# Nanobody variants against a Lactococcus DUF2969 protein

A methionine on the face of a helix, with glutamates and aliphatic side chains around it, marks the site examined here on the DUF2969 domain-containing protein from Lactococcus. All structures and binding changes described below were predicted by computation, and none was observed experimentally.

Target sequence: MSKKKDTELEIIDTADGAVIKSGKKTIAEIKEKSGNFVIVFSGKEIATVTSFEAALEEAIMAYNLSI

Starting nanobody: DVQLVESGGGLVQAGGSLRLSCAASGFISRFNFMYWGRQAPGKGREWVSDISSDGSRTYYASSVKGRFTISRDNAKNTLYLQMNNLKPEDTALYYCVKILLKTRTLLKEVWGQGTQVTVSS

The predicted pose of the binder on its target:
Amino acid sequence: MSKKKDTELEIIDTADGAVIKSGKKTIAEIKEKSGNFVIVFSGKEIATVTSFEAALEEAIMAYNLSI
Amino acid sequence: DVQLVESGGGLVQAGGSLRLSCAASGFISRFNFMYWGRQAPGKGREWVSDISSDGSRTYYASSVKGRFTISRDNAKNTLYLQMNNLKPEDTALYYCVKILLKTRTLLKEVWGQGTQVTVSS
């Protein structure tokens, strides 16, 4: 059975970053801290990167790895 | 419009190697995330490997880790998959996926047609 996700992902802006959703499920949060972006996945900070685009990539990579 | 064209598949004996390519063309935004998936006969789609836009981070499905290597050439907008020590269970249609930032709030996947890899015992 396929584990690959091919649905659209939504980016919802927040006061300190963004939330990434697949449908109604939050798959990751991105929080801006001290000019960097911290990715929170499954309640854990998994990476810190220097651009929002890199943070999106880390969120997608973590999501793909988890499924 | 973005187009993805995979190549490099074929028939190979178990233990052999193949190198897949995925050339991306069309107008591409600065968000340039790509990855490999595969679909074996009678099975659903399976994620294989992804790589960050700058090539600095890579991840692999456990079934291919240590045997497959993902890479990219950003000057050519091309994604690669080096497949070593191939096994019959690697037999699948291999496709690349590119994530587009369709709007400021929406990410969408574009899929290539795929290239067939068949590994004989």

Residues are numbered sequentially along each chain, not by an antibody scheme. In the starting model, that methionine, target M61, lay against binder F33, D50 and Y59. CDR1, CDR2 and framework W47 covered the target helix from E53 to L65, while CDR3 ran alongside the target strand carrying E8, L9 and I11. Each nanobody mutant was compared with the reference, meaning the best design up to that point.

## The strand edge and the helix face

The first mutant combined D50->I with L107->F, and its predicted affinity was lower. In the reference, binder D50 in CDR2 lay against target M61 and hydrogen-bonded to target N64. Binder L107 in CDR3 paired its backbone with target L9 and rested its side chain on target L9 and I11. The mutant could not be placed reliably, so the loss could not be traced to either mutation.

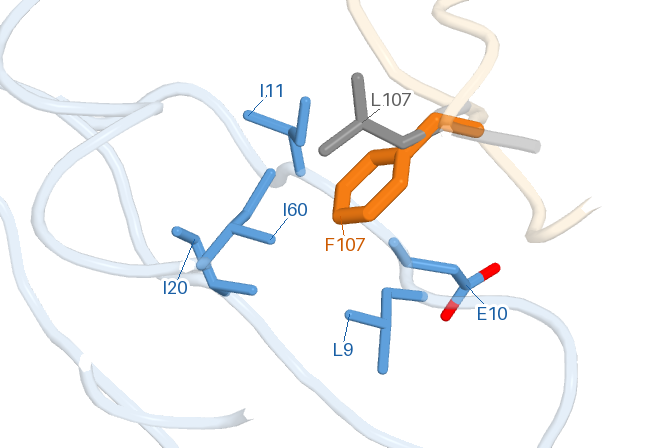
L107->F near target L9, I11 and I60, with the old side chain in gray, the new one in orange and target residues in blue. Throughout, dashed lines are the polar contacts of just the one model drawn; the text goes by what most predictions agree on, which may be fewer bonds.

L106->Y in CDR3 left the prediction essentially unchanged and was not kept. Tyrosine lay against target E8 as leucine had, while binder F31 lost contact with target I60. Side chains alternate direction along a strand, so position 106 probably faced away from the hydrophobic patch under its neighbor and had room for a ring.

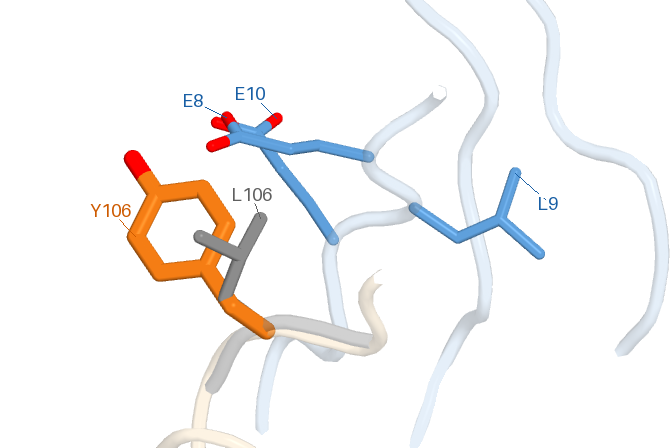
L106->Y beside target E8, L9 and E10.

The single mutant D50->H came out behind in the prediction. No dependable binding geometry emerged for it. The larger imidazole ring may have been unable to fit beside target M61 while accepting a hydrogen bond from target N64, as the short carboxylate could.

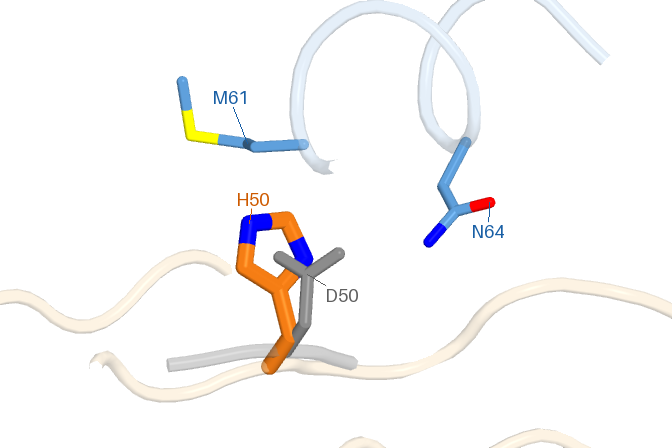
D50->H beside target M61 and N64.

With F31->R, F33->W, S52->T and L107->I together, predicted affinity was much lower. The CDR1 phenylalanines had between them covered target E53, L56, E57, I60 and M61, and binder S52 had grazed target E57 and M61. The mutations brought a charge and a larger ring to this helix face, and added beta-branching both in CDR2 and next to target L9. Any of these could have disturbed the fit, but the modelled complex was too uncertain to tell.

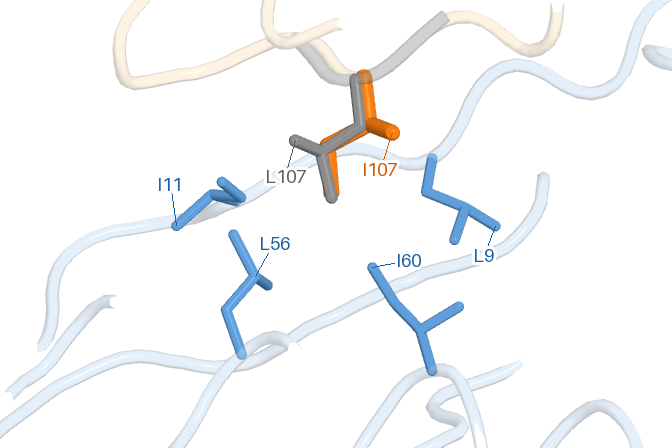
L107->I among target L9, I11, L56 and I60.

Pairing F33->P with D50->Y had a negative predicted effect, again without a trustworthy placement. Proline removed the ring that had covered target E57, I60 and M61, and it restricts the backbone. Tyrosine put a bulky group where aspartate had bonded to target N64. Every replacement of binder D50 had thus fallen behind, consistent with a preference for a small polar residue, and the starting design remained the reference.

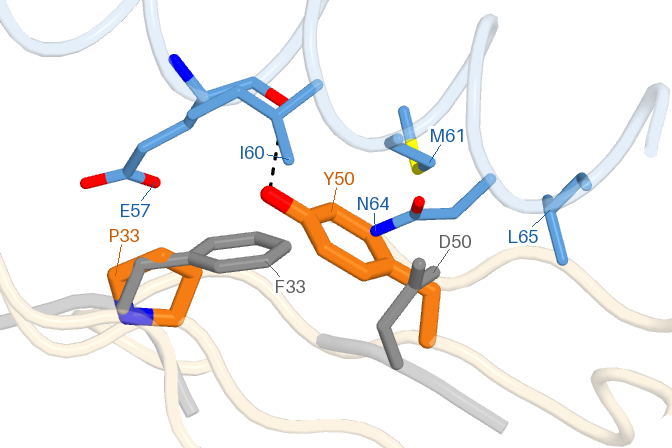
D50->Y and F33->P facing target E57, I60, M61 and N64.

The mutant carrying R30->S and F33->L came out ahead in the prediction and became the reference. Binder R30 had made no lasting contact, whereas S30 hydrogen-bonded to target E53. Leucine at binder position 33 reached target E57, I60 and M61, as phenylalanine had, with less bulk. Target I60 also exchanged its contact with binder F31 for one with binder L107. The new hydrogen bond, an easier fit against the helix, or both may have accounted for the gain.

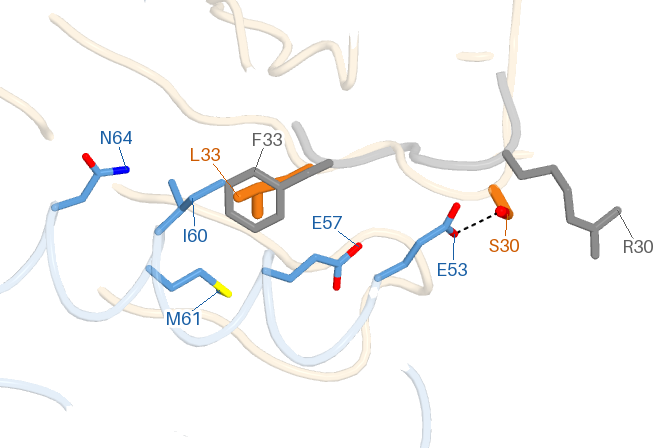
F33->L and R30->S along target E53, E57, I60 and M61.

## CDR3 and the CDR2 rim

Predicted affinity was higher for I99->V, which was carried forward. Both side chains at this CDR3 position only brushed target I60, so the contacts did not explain the gain. One possibility is that removing a methyl group eased crowding at the base of the loop.

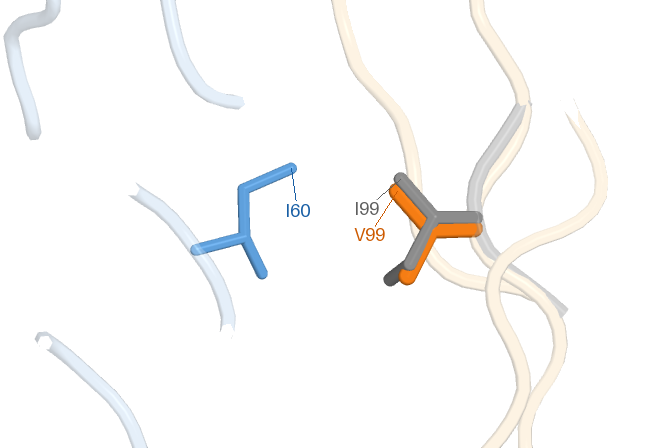
I99->V next to target I60.

L107->F, now tested alone, lowered predicted affinity. Phenylalanine preserved the backbone bond to target L9 and the contacts with target L9, I11 and I60, and it also reached target L56. Elsewhere, binder Y59 gained a hydrogen bond to target E58, but binder F31 parted from target E53, binder R45 from target K4, and binder R57 lost its salt bridge to target E57. The ring may have been accommodated between strand and helix only by shifting the rest of the nanobody.

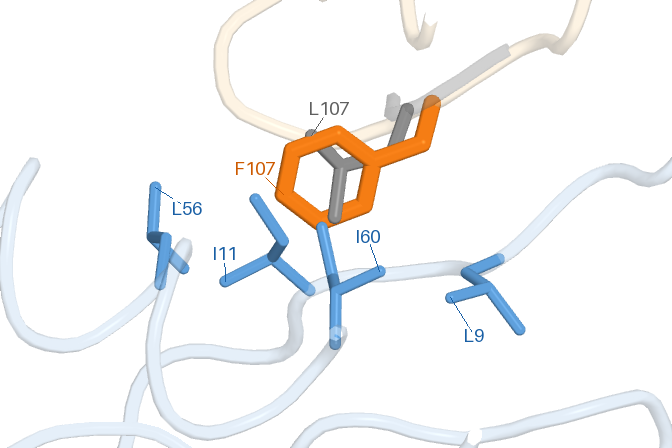
L107->F among target L9, I11, L56 and I60.

A mutant with S52->I, R57->E, Y59->D and L101->F fell far behind in the prediction. In the reference, binder R57 formed salt bridges with target E57 and E58, binder S52 and Y59 flanked target M61, and binder L101 touched target L56. The mutant had no well-defined position on the target. Repulsion between the new carboxylates and the acidic helix was a plausible cause, although the added bulk at binder positions 52 and 101 could also have contributed.

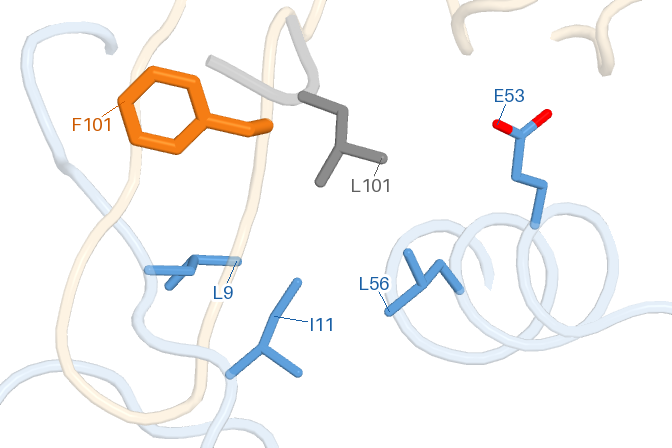
L101->F, with the mutant laid onto the earlier design's pose, near target L9, I11, E53 and L56.

For T105->Y with L107->Y, the predicted effect was negative. The backbone hydrogen bonds from binder T105 to target I11 and from binder L107 to target L9 both disappeared. Binder Y105 only skimmed target I11 and D13, Y107 retained target L9 and I60, and binder L106 and K108 came away from target E8. On the helix, binder D50 regained its bond to target N64, while binder R57 lost its bridge to target E57. The tyrosines appeared to have pried CDR3 off the strand, and neither was kept.

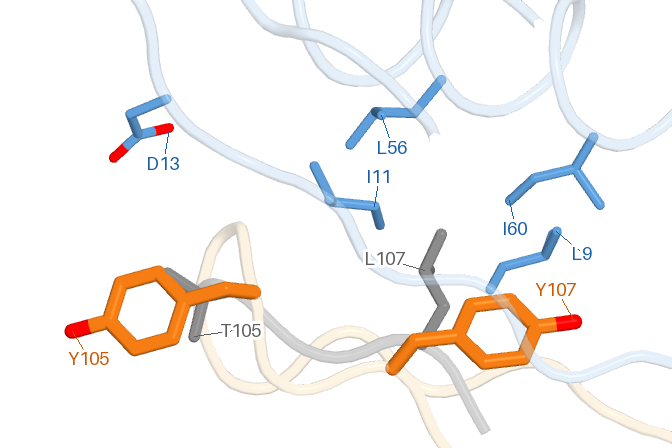
L107->Y and T105->Y near target L9, I11, D13 and I60.

R104->K together with K108->Q raised predicted affinity, and this mutant became the reference. Binder R104 had formed a salt bridge with target D13, whereas lysine made only glancing contact with target I11. Glutamine at binder position 108 lay against target E8 as lysine had, and binder R45 lost contact with target K4. These changes offered no evident reason for the improvement.

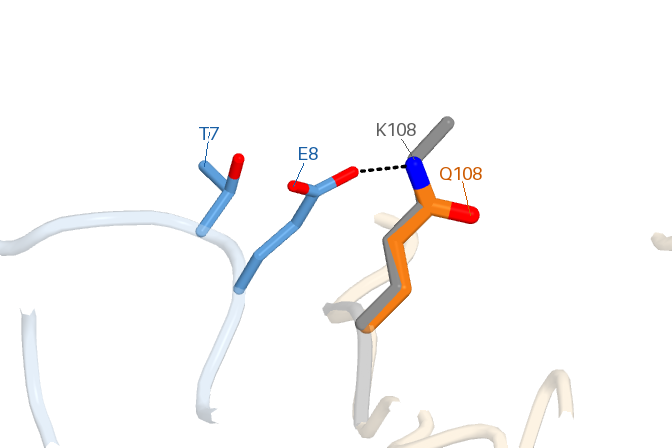
K108->Q beside target T7 and E8.

## CDR1 and CDR2 at the middle of the helix

Combining N32->S with L33->I gave a much lower predicted affinity. Serine gave up the faint contact of binder N32 with target E57. Isoleucine still met target E57 and I60 but no longer reached M61, while binder F31 regained target I60. Branching closer to the backbone may have left the methionine less well covered, although an effect of binder position 32 on loop shape could not be excluded.

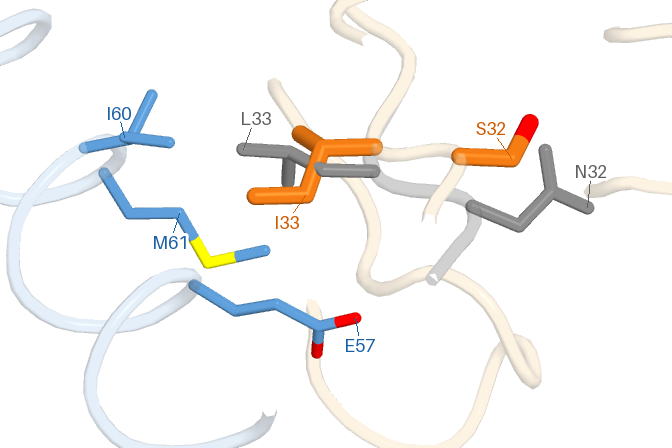
L33->I and N32->S facing target E57, I60 and M61.

The predicted effect of S52->E with S53->H was strongly negative, and the reference stood. Binder E52 lay against target M61 but brought its charge close to target E58. Histidine still hydrogen-bonded to target E57, without the backbone bond that binder S53 had supplied. Also lost were the bond from binder S30 to target E53 and the packing of binder R57 and L101 against target E58 and L56, respectively. Charge repulsion and crowding probably displaced loops that the small serines had allowed to sit close.

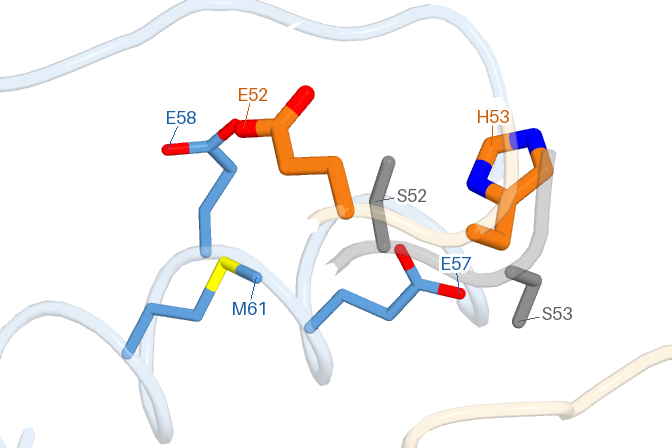
S52->E and S53->H near target E57, E58 and M61.

## The CDR3 tip and the flanks of the helix

The reversion K104->R came out level in the prediction, so lysine was retained. Arginine restored the salt bridge to target D13, which evidently added little, as is common for ion pairs exposed to water. This suggested that the earlier gain from the mutations at binder positions 104 and 108 owed more to K108->Q.

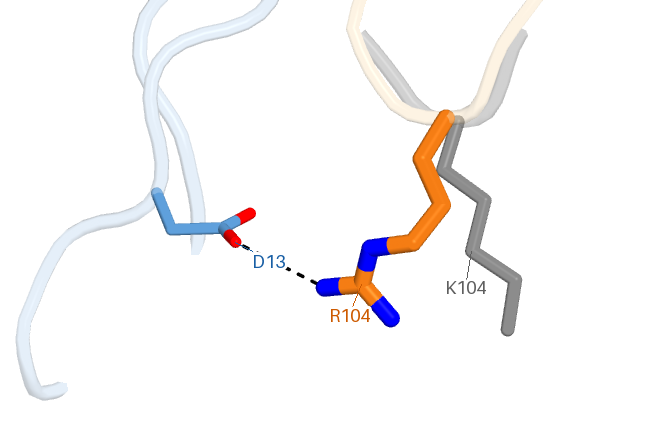
K104->R beside target D13.

With R57->N, K102->V, T103->S and Q108->K, predicted affinity was higher, and all four mutations were carried forward. Binder N57 replaced the salt bridge to target E58 with a hydrogen bond. Binder positions 102 and 103 had no persistent target contact before or after, position 108 stayed against target E8, and binder E109 gained packing with target T7. No single mutation could be credited, but a neutral polar side chain was apparently an adequate partner for target E58.

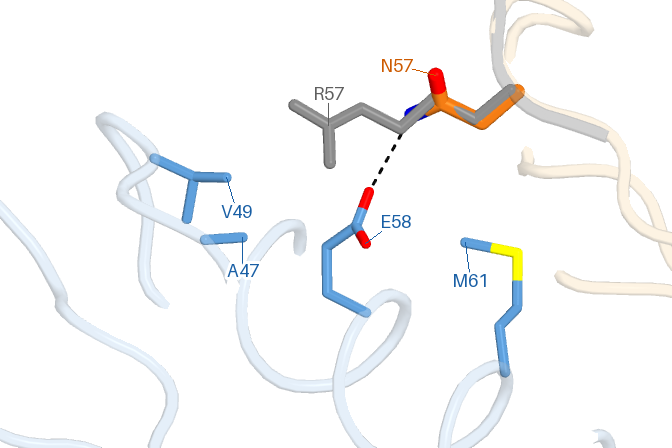
R57->N near target A47, V49, E58 and M61.

Y59->V combined with V99->F came out far behind in the prediction and was not adopted. Binder V59 kept target M61 and added L65, binder F99 pressed against target L9 and I60, and binder N57 reached target M61. However, binder L101 lost target L56 and binder L107 lost target I60. The ring at position 99 may have displaced these leucines, which would agree with the earlier advantage of valine over isoleucine, but removal of the tyrosine could also have mattered.

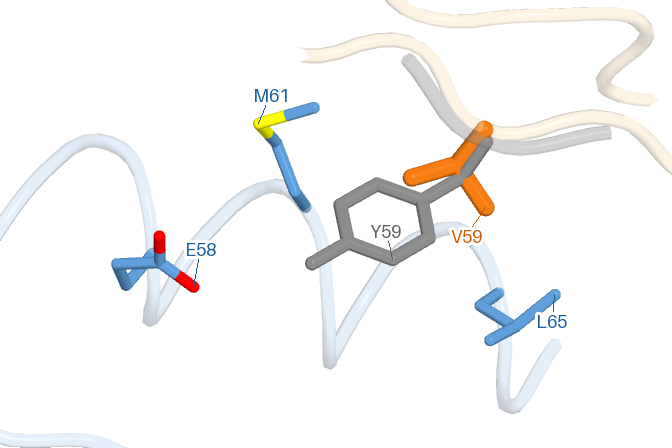
Y59->V beside target E58, M61 and L65.

## The interface as a whole

The best design overall carried R30->S, F33->L, R57->N, I99->V, K102->V, T103->S and R104->K. Its predicted affinity was much higher than that of the starting nanobody, and its interface was modelled with confidence.

Final nanobody: DVQLVESGGGLVQAGGSLRLSCAASGFISSFNLMYWGRQAPGKGREWVSDISSDGSNTYYASSVKGRFTISRDNAKNTLYLQMNNLKPEDTALYYCVKVLLVSKTLLKEVWGQGTQVTVSS

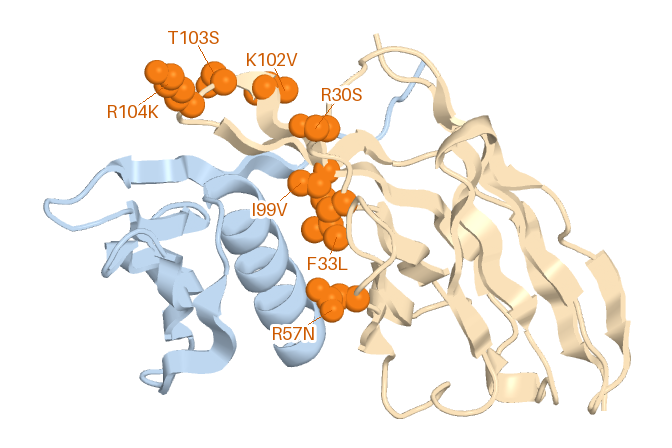
The final complex, with the target in pale blue, the binder in pale orange and side chains that differ from the start as orange spheres.

On the target helix, the predictions favored hydrophobic cover bordered by compact polar groups. Binder F31 and L101 covered target L56, binder L33 reached target I60 and M61, binder Y59 flanked target M61, and binder W47 met target N64 and L65. Around them, binder S30, S53, N57 and D50 hydrogen-bonded to target E53, E57, E58 and N64, respectively. On the strand, the favored design paired the backbones of binder T105, L107 and E109 with target I11, L9 and T7, with leucine at 107 bridging to the helix and a small valine at 99. Binder position 104 tolerated either lysine or arginine, and 106 either leucine or tyrosine.

The predictions argued against an aromatic ring at binder position 107 and against replacing D50 with larger residues. On the less direct evidence of combined mutations, they also disfavored new acidic groups near target E57 and E58, bulk at binder positions 52, 53, 99 and 105, and proline, tryptophan or isoleucine at 33. Overall, they favored side chains that fitted without disturbing their neighbors over larger ones that reached more of the target.